Mutating a nanobody against a NIPSNAP domain-containing protein

The target is a NIPSNAP domain-containing protein.

Target sequence: MEMIFDHRTYTVKAGTIKKQFELYEEHGWDVQTRHLGQPIVYAGTEVGNVNTYVHIWAYADITDRARKRASMQADPGWQKYLQVSAEAGYLIAQENKILVSVPFYTPPAEFKVLDDA

Starting nanobody, numbered sequentially along the chain: QVQLVESGGGLVQAGGSLRLACIASGRTSSLAAMAWFRQAPGKEREFVAAIRLSGGTTYYGESVKGRFTISRDNAKNTVYLQMNRLKPEDTAVYFCAASDDDDSFAGIPNAYNFWGQGTQVTVSS

The two are predicted to dock like this:
């Protein structure tokens, strides 16, 4: 079964990454995960452009994504997060990509770091 | 294809008011949001205000909240920015922007596909 991934990269003003994570944790995390489920990845950049972070959401298909995101966008809690995010102005860019699974890859049931190879 | 034309900029004393207008023309039926950004010399572009065209929800940058009001004309493809209690720090080129995409955050410049040429606002002390 072919899945899709919504890969989202955000850039913040220099020096505001921790403030952005605090703002999102306070206002966005619970409401977004209630509608979209748990993300595959949610991570800040440790090496490279440290003013970026990435999160990736899995969906069964494009219709599933459209339905879940519409449900989230209608939620007053998400609308509140969008308001406080615009006021704070930490986010300065976003780049979104829709990805599909390649034939040789099946997402693991749980994410683990492999022990010794 | 959408064209945006700003007007209403100028020179004003601190404490004064200005009202900017942005008129959209072309294929405007696909627009989802319109916004104002500003850029002062030597600084990065700053989000000022946005309005979603469906439902009329408004968003404001922290530095202008309570002083600026974004609104739209129900009968026209025009969005206004009422700027009150202006400060020298508000001096900038003000750009109108528009998006045909509901999937992006209101305050992020690269979420907007269409941009005006900008109008200068100068606030003297």
């Amino acid at each position: 079964m072919e899945m899709i991934f919504d890969h989202r990269t955000y850039t913040v003003k220099a020096g505001t990454i921790k403030k952005q994570f605090e703002l999102y944790e306070e206002h966005g995390w619970d409401v977004q995960t209630r509608h979209l489920g748990q993300p595959i990845v949610y991570a800040g950049t440790e090496v490279g452009n440290v003013n970026t972070y990435v999160h990736i959401w899995a969906y069964a298909d494009i219709t599933d994504r459209a339905r879940k995101r519409a449900s989230m966008q209608a939620d007053p809690g998400w609308q509140k997060y969008l308001q406080v995010s615009a006021e704070a102005g930490y986010l300065i860019a976003q780049e979104n990509k829709i990805l599909v699974s390649v034939p040789f890859y099946t997402p693991p049931a749980e994410f683990k770091v492999l022990d010794d190879a | 294809q959408v064209q945006l034309v700003e007007s209403g900029g100028g020179l004003v004393q601190a404490g004064g008011s200005l009202r900017l207008a942005c008129i959209a023309s072309g294929r405007t039926s696909s627009l989802a949001a319109m916004a104002w950004f500003r850029q002062a010399p030597g600084k990065e572009r700053e989000f000022v205000a946005a309005i979603r065209l469906s439902g009329g929800t408004t968003y404001y940058g922290e530095s202008v909240k309570g002083r600026f009001t974004i609104s739209r004309d129900n009968a026209k493809n025009t969005v206004y920015l009422q700027m009150n209690r202006l400060k020298p720090e508000d001096t900038a080129v003000y750009f109108c922007a528009a998006s045909d995409d509901d999937d992006s955050f209101a305050g992020i410049p690269n979420a907007y596909n269409f941009w005006g040429q900008g109008t200068q606002v100068t606030v003297s002390s």

All structures and binding effects here are model predictions, and none has been measured in an experiment.

The first step is Asp102Met, in the binder's CDR3, where the aspartate only grazes the target's Gln73. This is likely a poorer binder than the starting design. The model cannot place it on the target with confidence, and so faint an original contact does little to explain why. The starting design remains the template, the best design so far and the base for the next mutation.

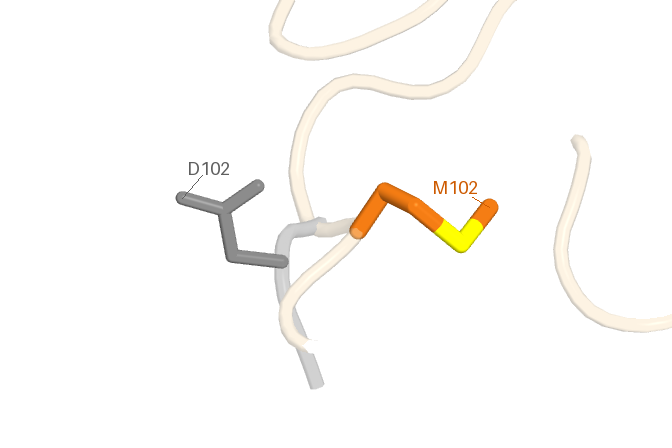
Asp102Met on the earlier pose, with the old side chain gray and the new one orange; target residues, blue in these close-ups, are too distant to appear. In every panel, a dashed line is a polar contact in that particular model; some don't hold up in repeat predictions, and the text doesn't count them.

Next is Ala111Val, at a CDR3 position with no consistent target contact. In the model, it appears to leave the binder better at binding. The valine rests against the target's Gln94, on a strand, probably because its extra methyl groups span a gap that alanine cannot. Val111 joins the template.

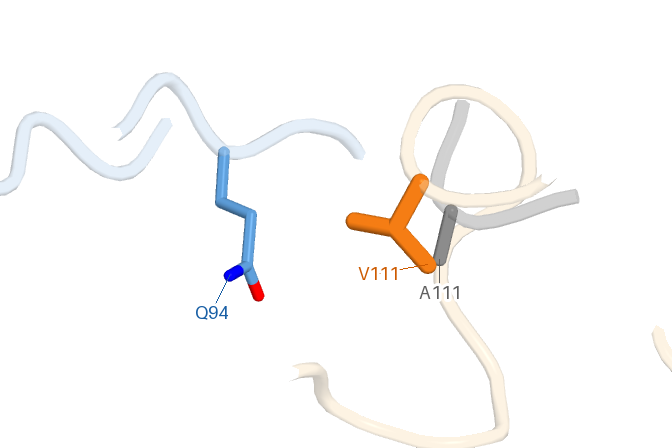
Ala111Val beside the target's Gln94.

Thr57Asn changes a CDR2 residue that just brushes Gln83 on a target helix. With this mutation, the target is expected to find the binder a tighter partner. The asparagine hydrogen bonds to the target's Gln79, a pairing that plausibly suits an amide with more reach than threonine. Over in CDR3, Asp103 gains a backbone hydrogen bond with the target's Gln94, and Ile108 gains contact with its Ile92. Asn57 is kept.

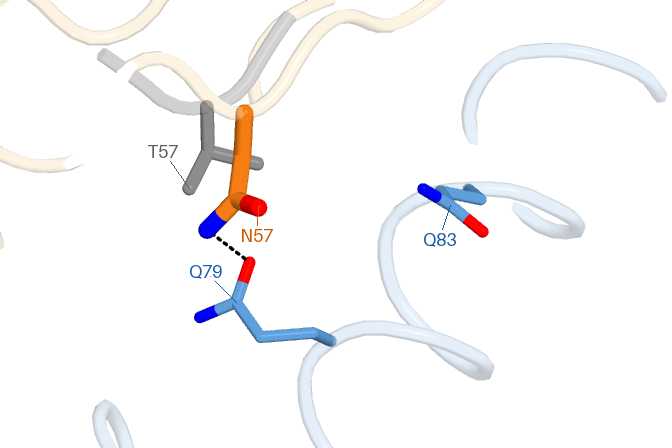
Thr57Asn with the target's Gln79 and Gln83.

Ile108Gln + Val111Ser alters two CDR3 residues. Ile108 lies against the target's Leu91, Ile92 and Ala93, while Val111 now touches Gln94 only lightly. This form is predicted to grip the target far less tightly, and no reliable pose emerges. Polar side chains may be a poor match for that nonpolar stretch, though the two effects cannot be separated. Neither mutation is kept.

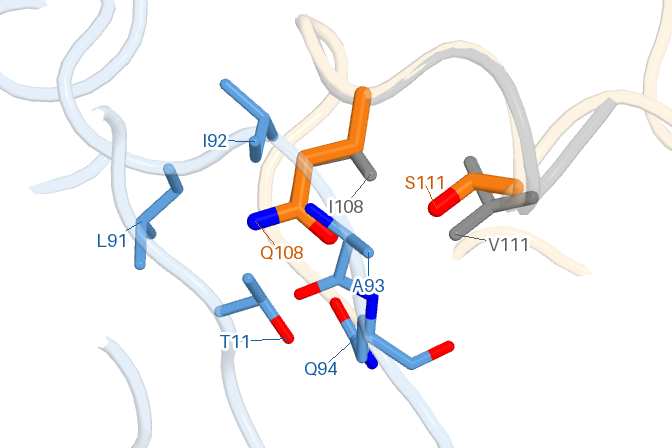
Ile108Gln + Val111Ser on the earlier pose, near the target's Thr11, Leu91, Ile92, Ala93 and Gln94.

Tyr59Met + Asp103Trp spans two loops. In CDR2, Tyr59 hydrogen bonds to the target's Gln79 and leans on Leu82 and Gln83. In CDR3, Asp103 sits near the target's like-charged Asp6, but forms salt bridges with Arg8, Arg65 and Arg69 and backbone hydrogen bonds with Arg8 and Gln94. Modelled with the target, the variant is seemingly a much weaker binder, with no dependable pose. Putting a bulky, neutral ring among arginines is a plausible cause, but so is losing the tyrosine. The template stays as it is.

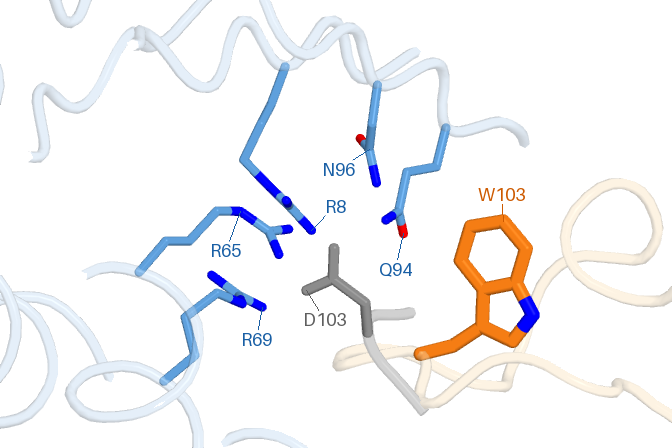
Asp103Trp on the earlier pose, among the target's Arg8, Arg65, Arg69, Gln94 and Asn96.

Ser104Gly removes a CDR3 side chain from a position that hydrogen bonds to the target's Gln94. The prediction is a large loss in affinity, and the model settles on no convincing complex. The missing bond need not be the reason: glycine also frees the backbone, which may leave this version of the loop too floppy. The template keeps its serine.

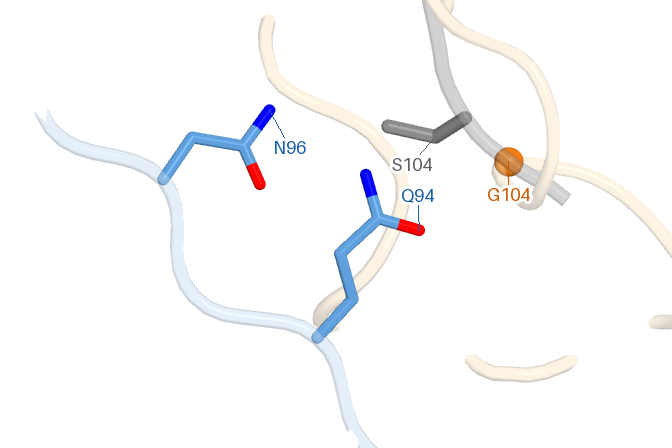
Ser104Gly near the target's Gln94 and Asn96.

Ile108Met offers a different hydrophobic side chain to the target's Leu91, Ile92 and Ala93. It likely makes a poorer binder than the template. Methionine keeps those contacts and adds Gln94, and the binder's Asp103 gains a backbone hydrogen bond with the target's Arg69. However, Asn57 and Tyr59 in CDR2 both lose their hydrogen bonds to Gln79. A longer, unbranched side chain may seat the binder a little differently, at a cost elsewhere. Ile108 stays.

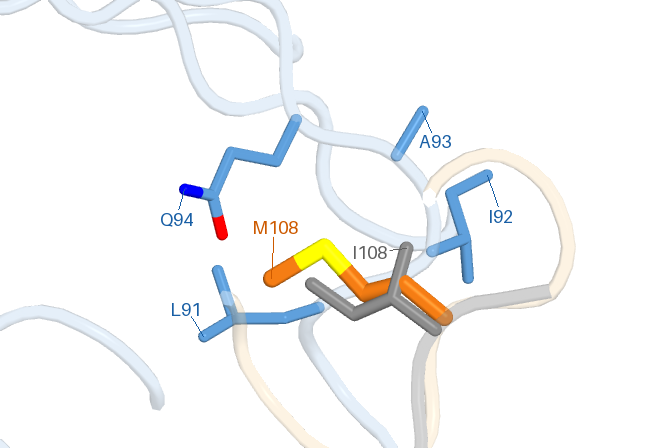
Ile108Met against the target's Leu91, Ile92, Ala93 and Gln94.

Ser104Val returns to the serine that hydrogen bonds to the target's Gln94. In the model, it leaves the binder no better or worse at binding. Valine trades the bond for packing against the same glutamine, while the binder's Phe105 picks up the target's Trp78 and Ile108 picks up Tyr10. The serine hydroxyl thus seems replaceable, perhaps because new packing makes up for it. With no gain, the template is unchanged.

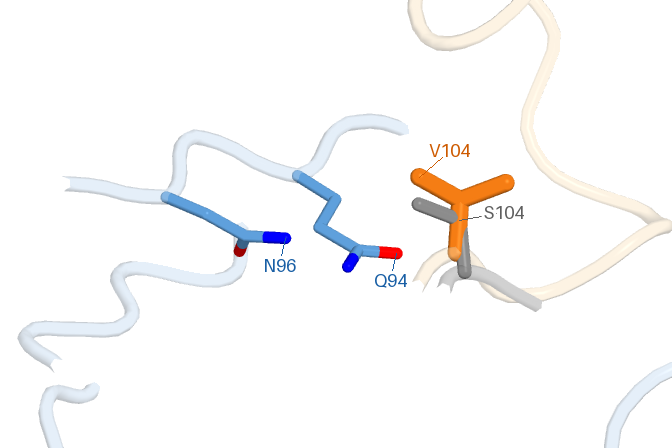
Ser104Val near the target's Gln94 and Asn96.

Tyr59Phe takes the hydroxyl off the CDR2 ring that bonds to the target's Gln79 and covers Leu82 and Gln83. The target is predicted to find this a looser partner. The ring still meets Leu82 and Gln83, but the hydrogen bond is gone, as is the contact between the binder's Ile108 and the target's Ile92. Since only the hydroxyl is removed, its bond probably matters. Tyr59 is retained.

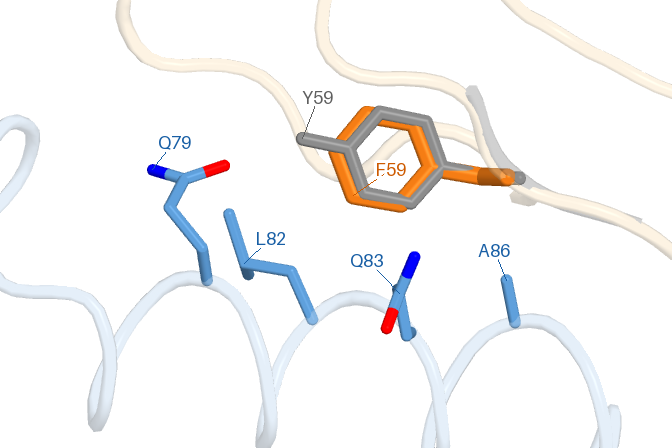
Tyr59Phe with the target's Gln79, Leu82, Gln83 and Ala86.

Ser104Pro puts a rigid residue in place of the serine bonded to the target's Gln94. This form is expected to grip less tightly. The proline makes no lasting target contact. The binder's Arg52 and Asp103 gain hydrogen bonds to Gln73, and Asp103 moves clear of Asp6, but it loses its backbone bond with Arg8 and its salt bridge with Arg65. Proline here probably bends the loop and draws the neighboring aspartate out of position. It is not carried forward.

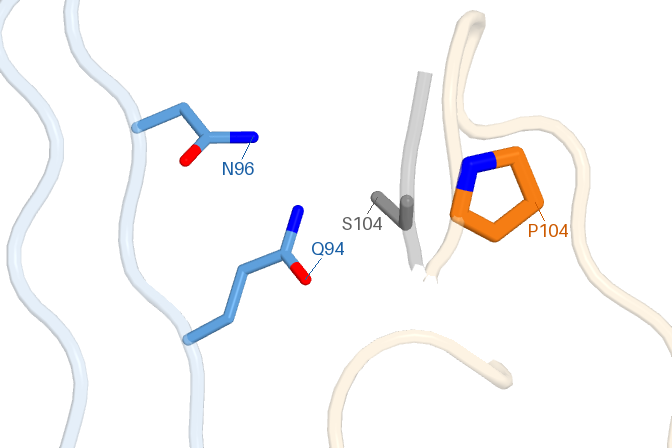
Ser104Pro near the target's Gln94 and Asn96.

Asn110Ser shortens a CDR3 residue that rests on the target's Ala93 and hydrogen bonds to the backbone of Gln94. In the modelled complex, the variant looks like a much weaker binder. Yet serine makes both of the same contacts. The visible losses are at the binder's Asp103, which gives up its packing against Arg69 and its backbone bond with Gln94. A shorter side chain might shift the loop, but the contacts do not account for so large a drop. Asn110 stays.

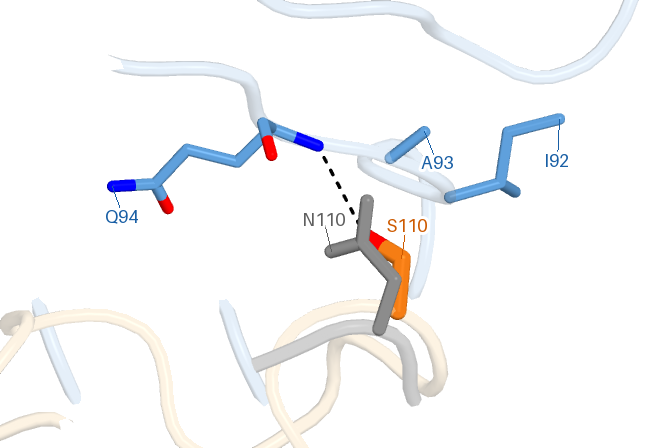
Asn110Ser beside the target's Ile92, Ala93 and Gln94.

Tyr59Ser + Asn110Ser combines that mutation with a small replacement for the tyrosine, which contacts the target's Gln79, Leu82 and Gln83. The computed result is a large loss in affinity, without a trustworthy pose. Serine is presumably too short to stand in for tyrosine, but Asn110Ser is very costly alone, so this step says little about position 59. Both are dropped.

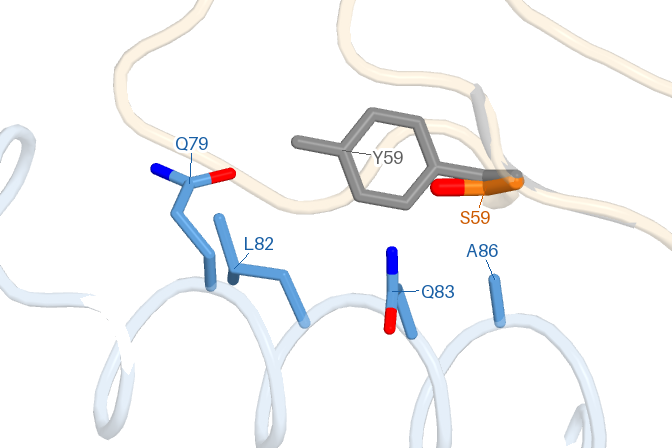
Tyr59Ser on the earlier pose, with the target's Gln79, Leu82, Gln83 and Ala86.

Tyr59Ile swaps the same ring, with its hold on Gln79, Leu82 and Gln83, for a branched aliphatic side chain. This is likely a far poorer binder than the template. The isoleucine finds no stable contact, and the whole pose shifts. The binder's Asp101 gains a hydrogen bond to the target's Asn96, but Asn57 lets go of Gln79, and the framework's Lys65 loses its packing and salt bridge with Glu87. Taken with the milder loss for phenylalanine, this suggests that the ring seats the binder on the helix and the hydroxyl secures it. The template keeps Tyr59.

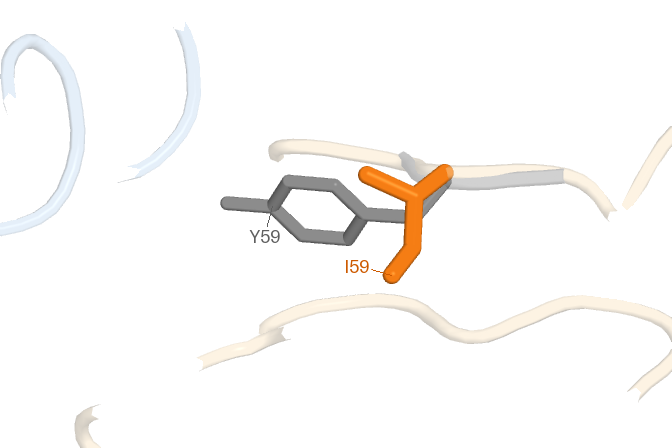
Tyr59Ile with the old binder laid onto the new pose, and no target residue near enough to draw.

Phe105Tyr adds a hydroxyl to a CDR3 ring nestled among the target's Tyr10, Tyr81, Leu82, Ser85 and Leu91, at a position that also makes a backbone hydrogen bond with Gln94. In the model, it appears to leave the binder better at binding. All those contacts survive, and a hydrogen bond forms with the target's Tyr81. The pocket between helix and strand seems to have both room and a polar partner for the hydroxyl. Tyr105 enters the template.

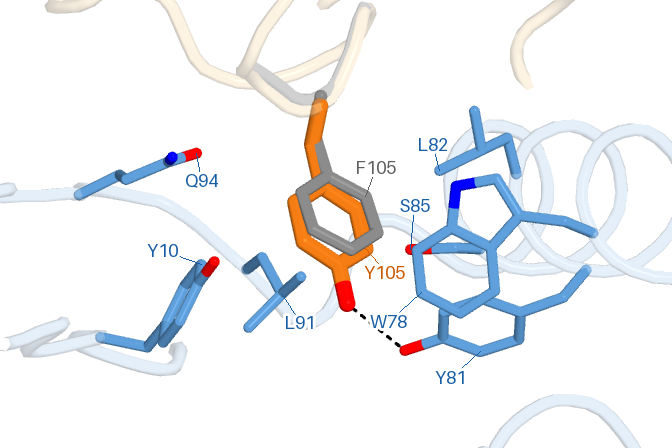
Phe105Tyr among the target's Tyr10, Trp78, Tyr81, Leu82, Ser85, Leu91 and Gln94.

Ser104Gly + Ala106Pro changes the residues on either side of that tyrosine. Ser104 hydrogen bonds to the target's Gln94, and Ala106 has no regular contact. The target is expected to find this variant a tighter partner. The glycine only skims Gln94, while the proline settles against the target's Leu82. Ser104Gly alone fares very badly in the earlier template, so context evidently matters. Proline may stiffen a loop that glycine loosens, but it is never tested alone, and Tyr105 is now present too. The two mutations go forward together.

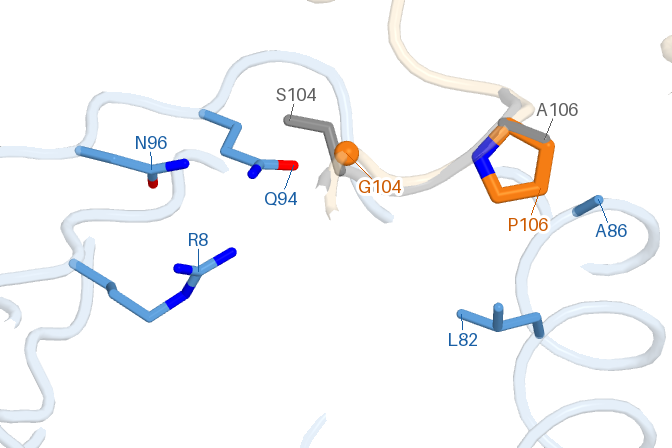
Ser104Gly + Ala106Pro with the target's Arg8, Leu82, Ala86, Gln94 and Asn96.

Ile108Ala trims a side chain that now touches the target's Tyr10, Leu91, Ala93 and Gln94. This form is predicted to grip far less tightly. Alanine reaches only Ile92 and Ala93. The binder's Tyr105 also loses its contact with Tyr10 and its hydrogen bond to Tyr81, and Tyr59 loses its bond to Gln79. Isoleucine's bulk probably both fills this patch and helps hold Tyr105 in its pocket, so it stays.

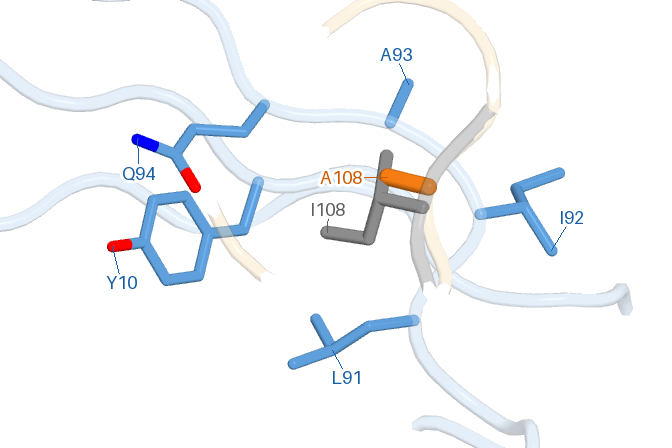
Ile108Ala with the target's Tyr10, Leu91, Ile92, Ala93 and Gln94.

The best design overall carries Thr57Asn + Ser104Gly + Phe105Tyr + Ala106Pro + Ala111Val. It is predicted to bind far better than the starting nanobody, and its interface is modelled with confidence.

Final sequence: QVQLVESGGGLVQAGGSLRLACIASGRTSSLAAMAWFRQAPGKEREFVAAIRLSGGNTYYGESVKGRFTISRDNAKNTVYLQMNRLKPEDTAVYFCAASDDDDGYPGIPNVYNFWGQGTQVTVSS

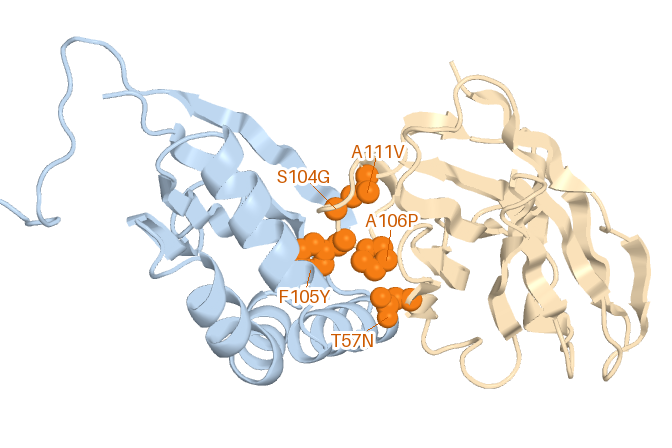
The final complex, with the target pale blue, the binder pale orange and the side chains that differ from the start as orange spheres.

The predictions favor a binder that holds both the target's helix from Gln79 to Glu87 and the strand from Ile92 to Gln94. On the helix, they favor tyrosine at binder position 59, with its ring over Leu82 and Gln83 and its hydroxyl at Gln79, and asparagine at 57 beside it. The framework adds Phe47 against the target's Ala86 and Lys65 paired with Glu87.

In CDR3, the preferred residues are a tyrosine at 105 that fills the pocket and bonds to the target's Tyr81, a branched, hydrophobic isoleucine at 108, and asparagine at 110 and valine at 111 along the strand. Asp103 suits the target's Arg8, Arg65 and Arg69, although it is never mutated alone. Glycine at 104 is favored only in the company of Tyr105 and Pro106.

The predictions argue against losing the ring or hydroxyl at 59, putting alanine or methionine at 108, shortening Asn110 to serine, replacing Asp102 with methionine, and placing proline or an unsupported glycine at 104. The favored mutations add modest contacts while leaving the existing anchors in place.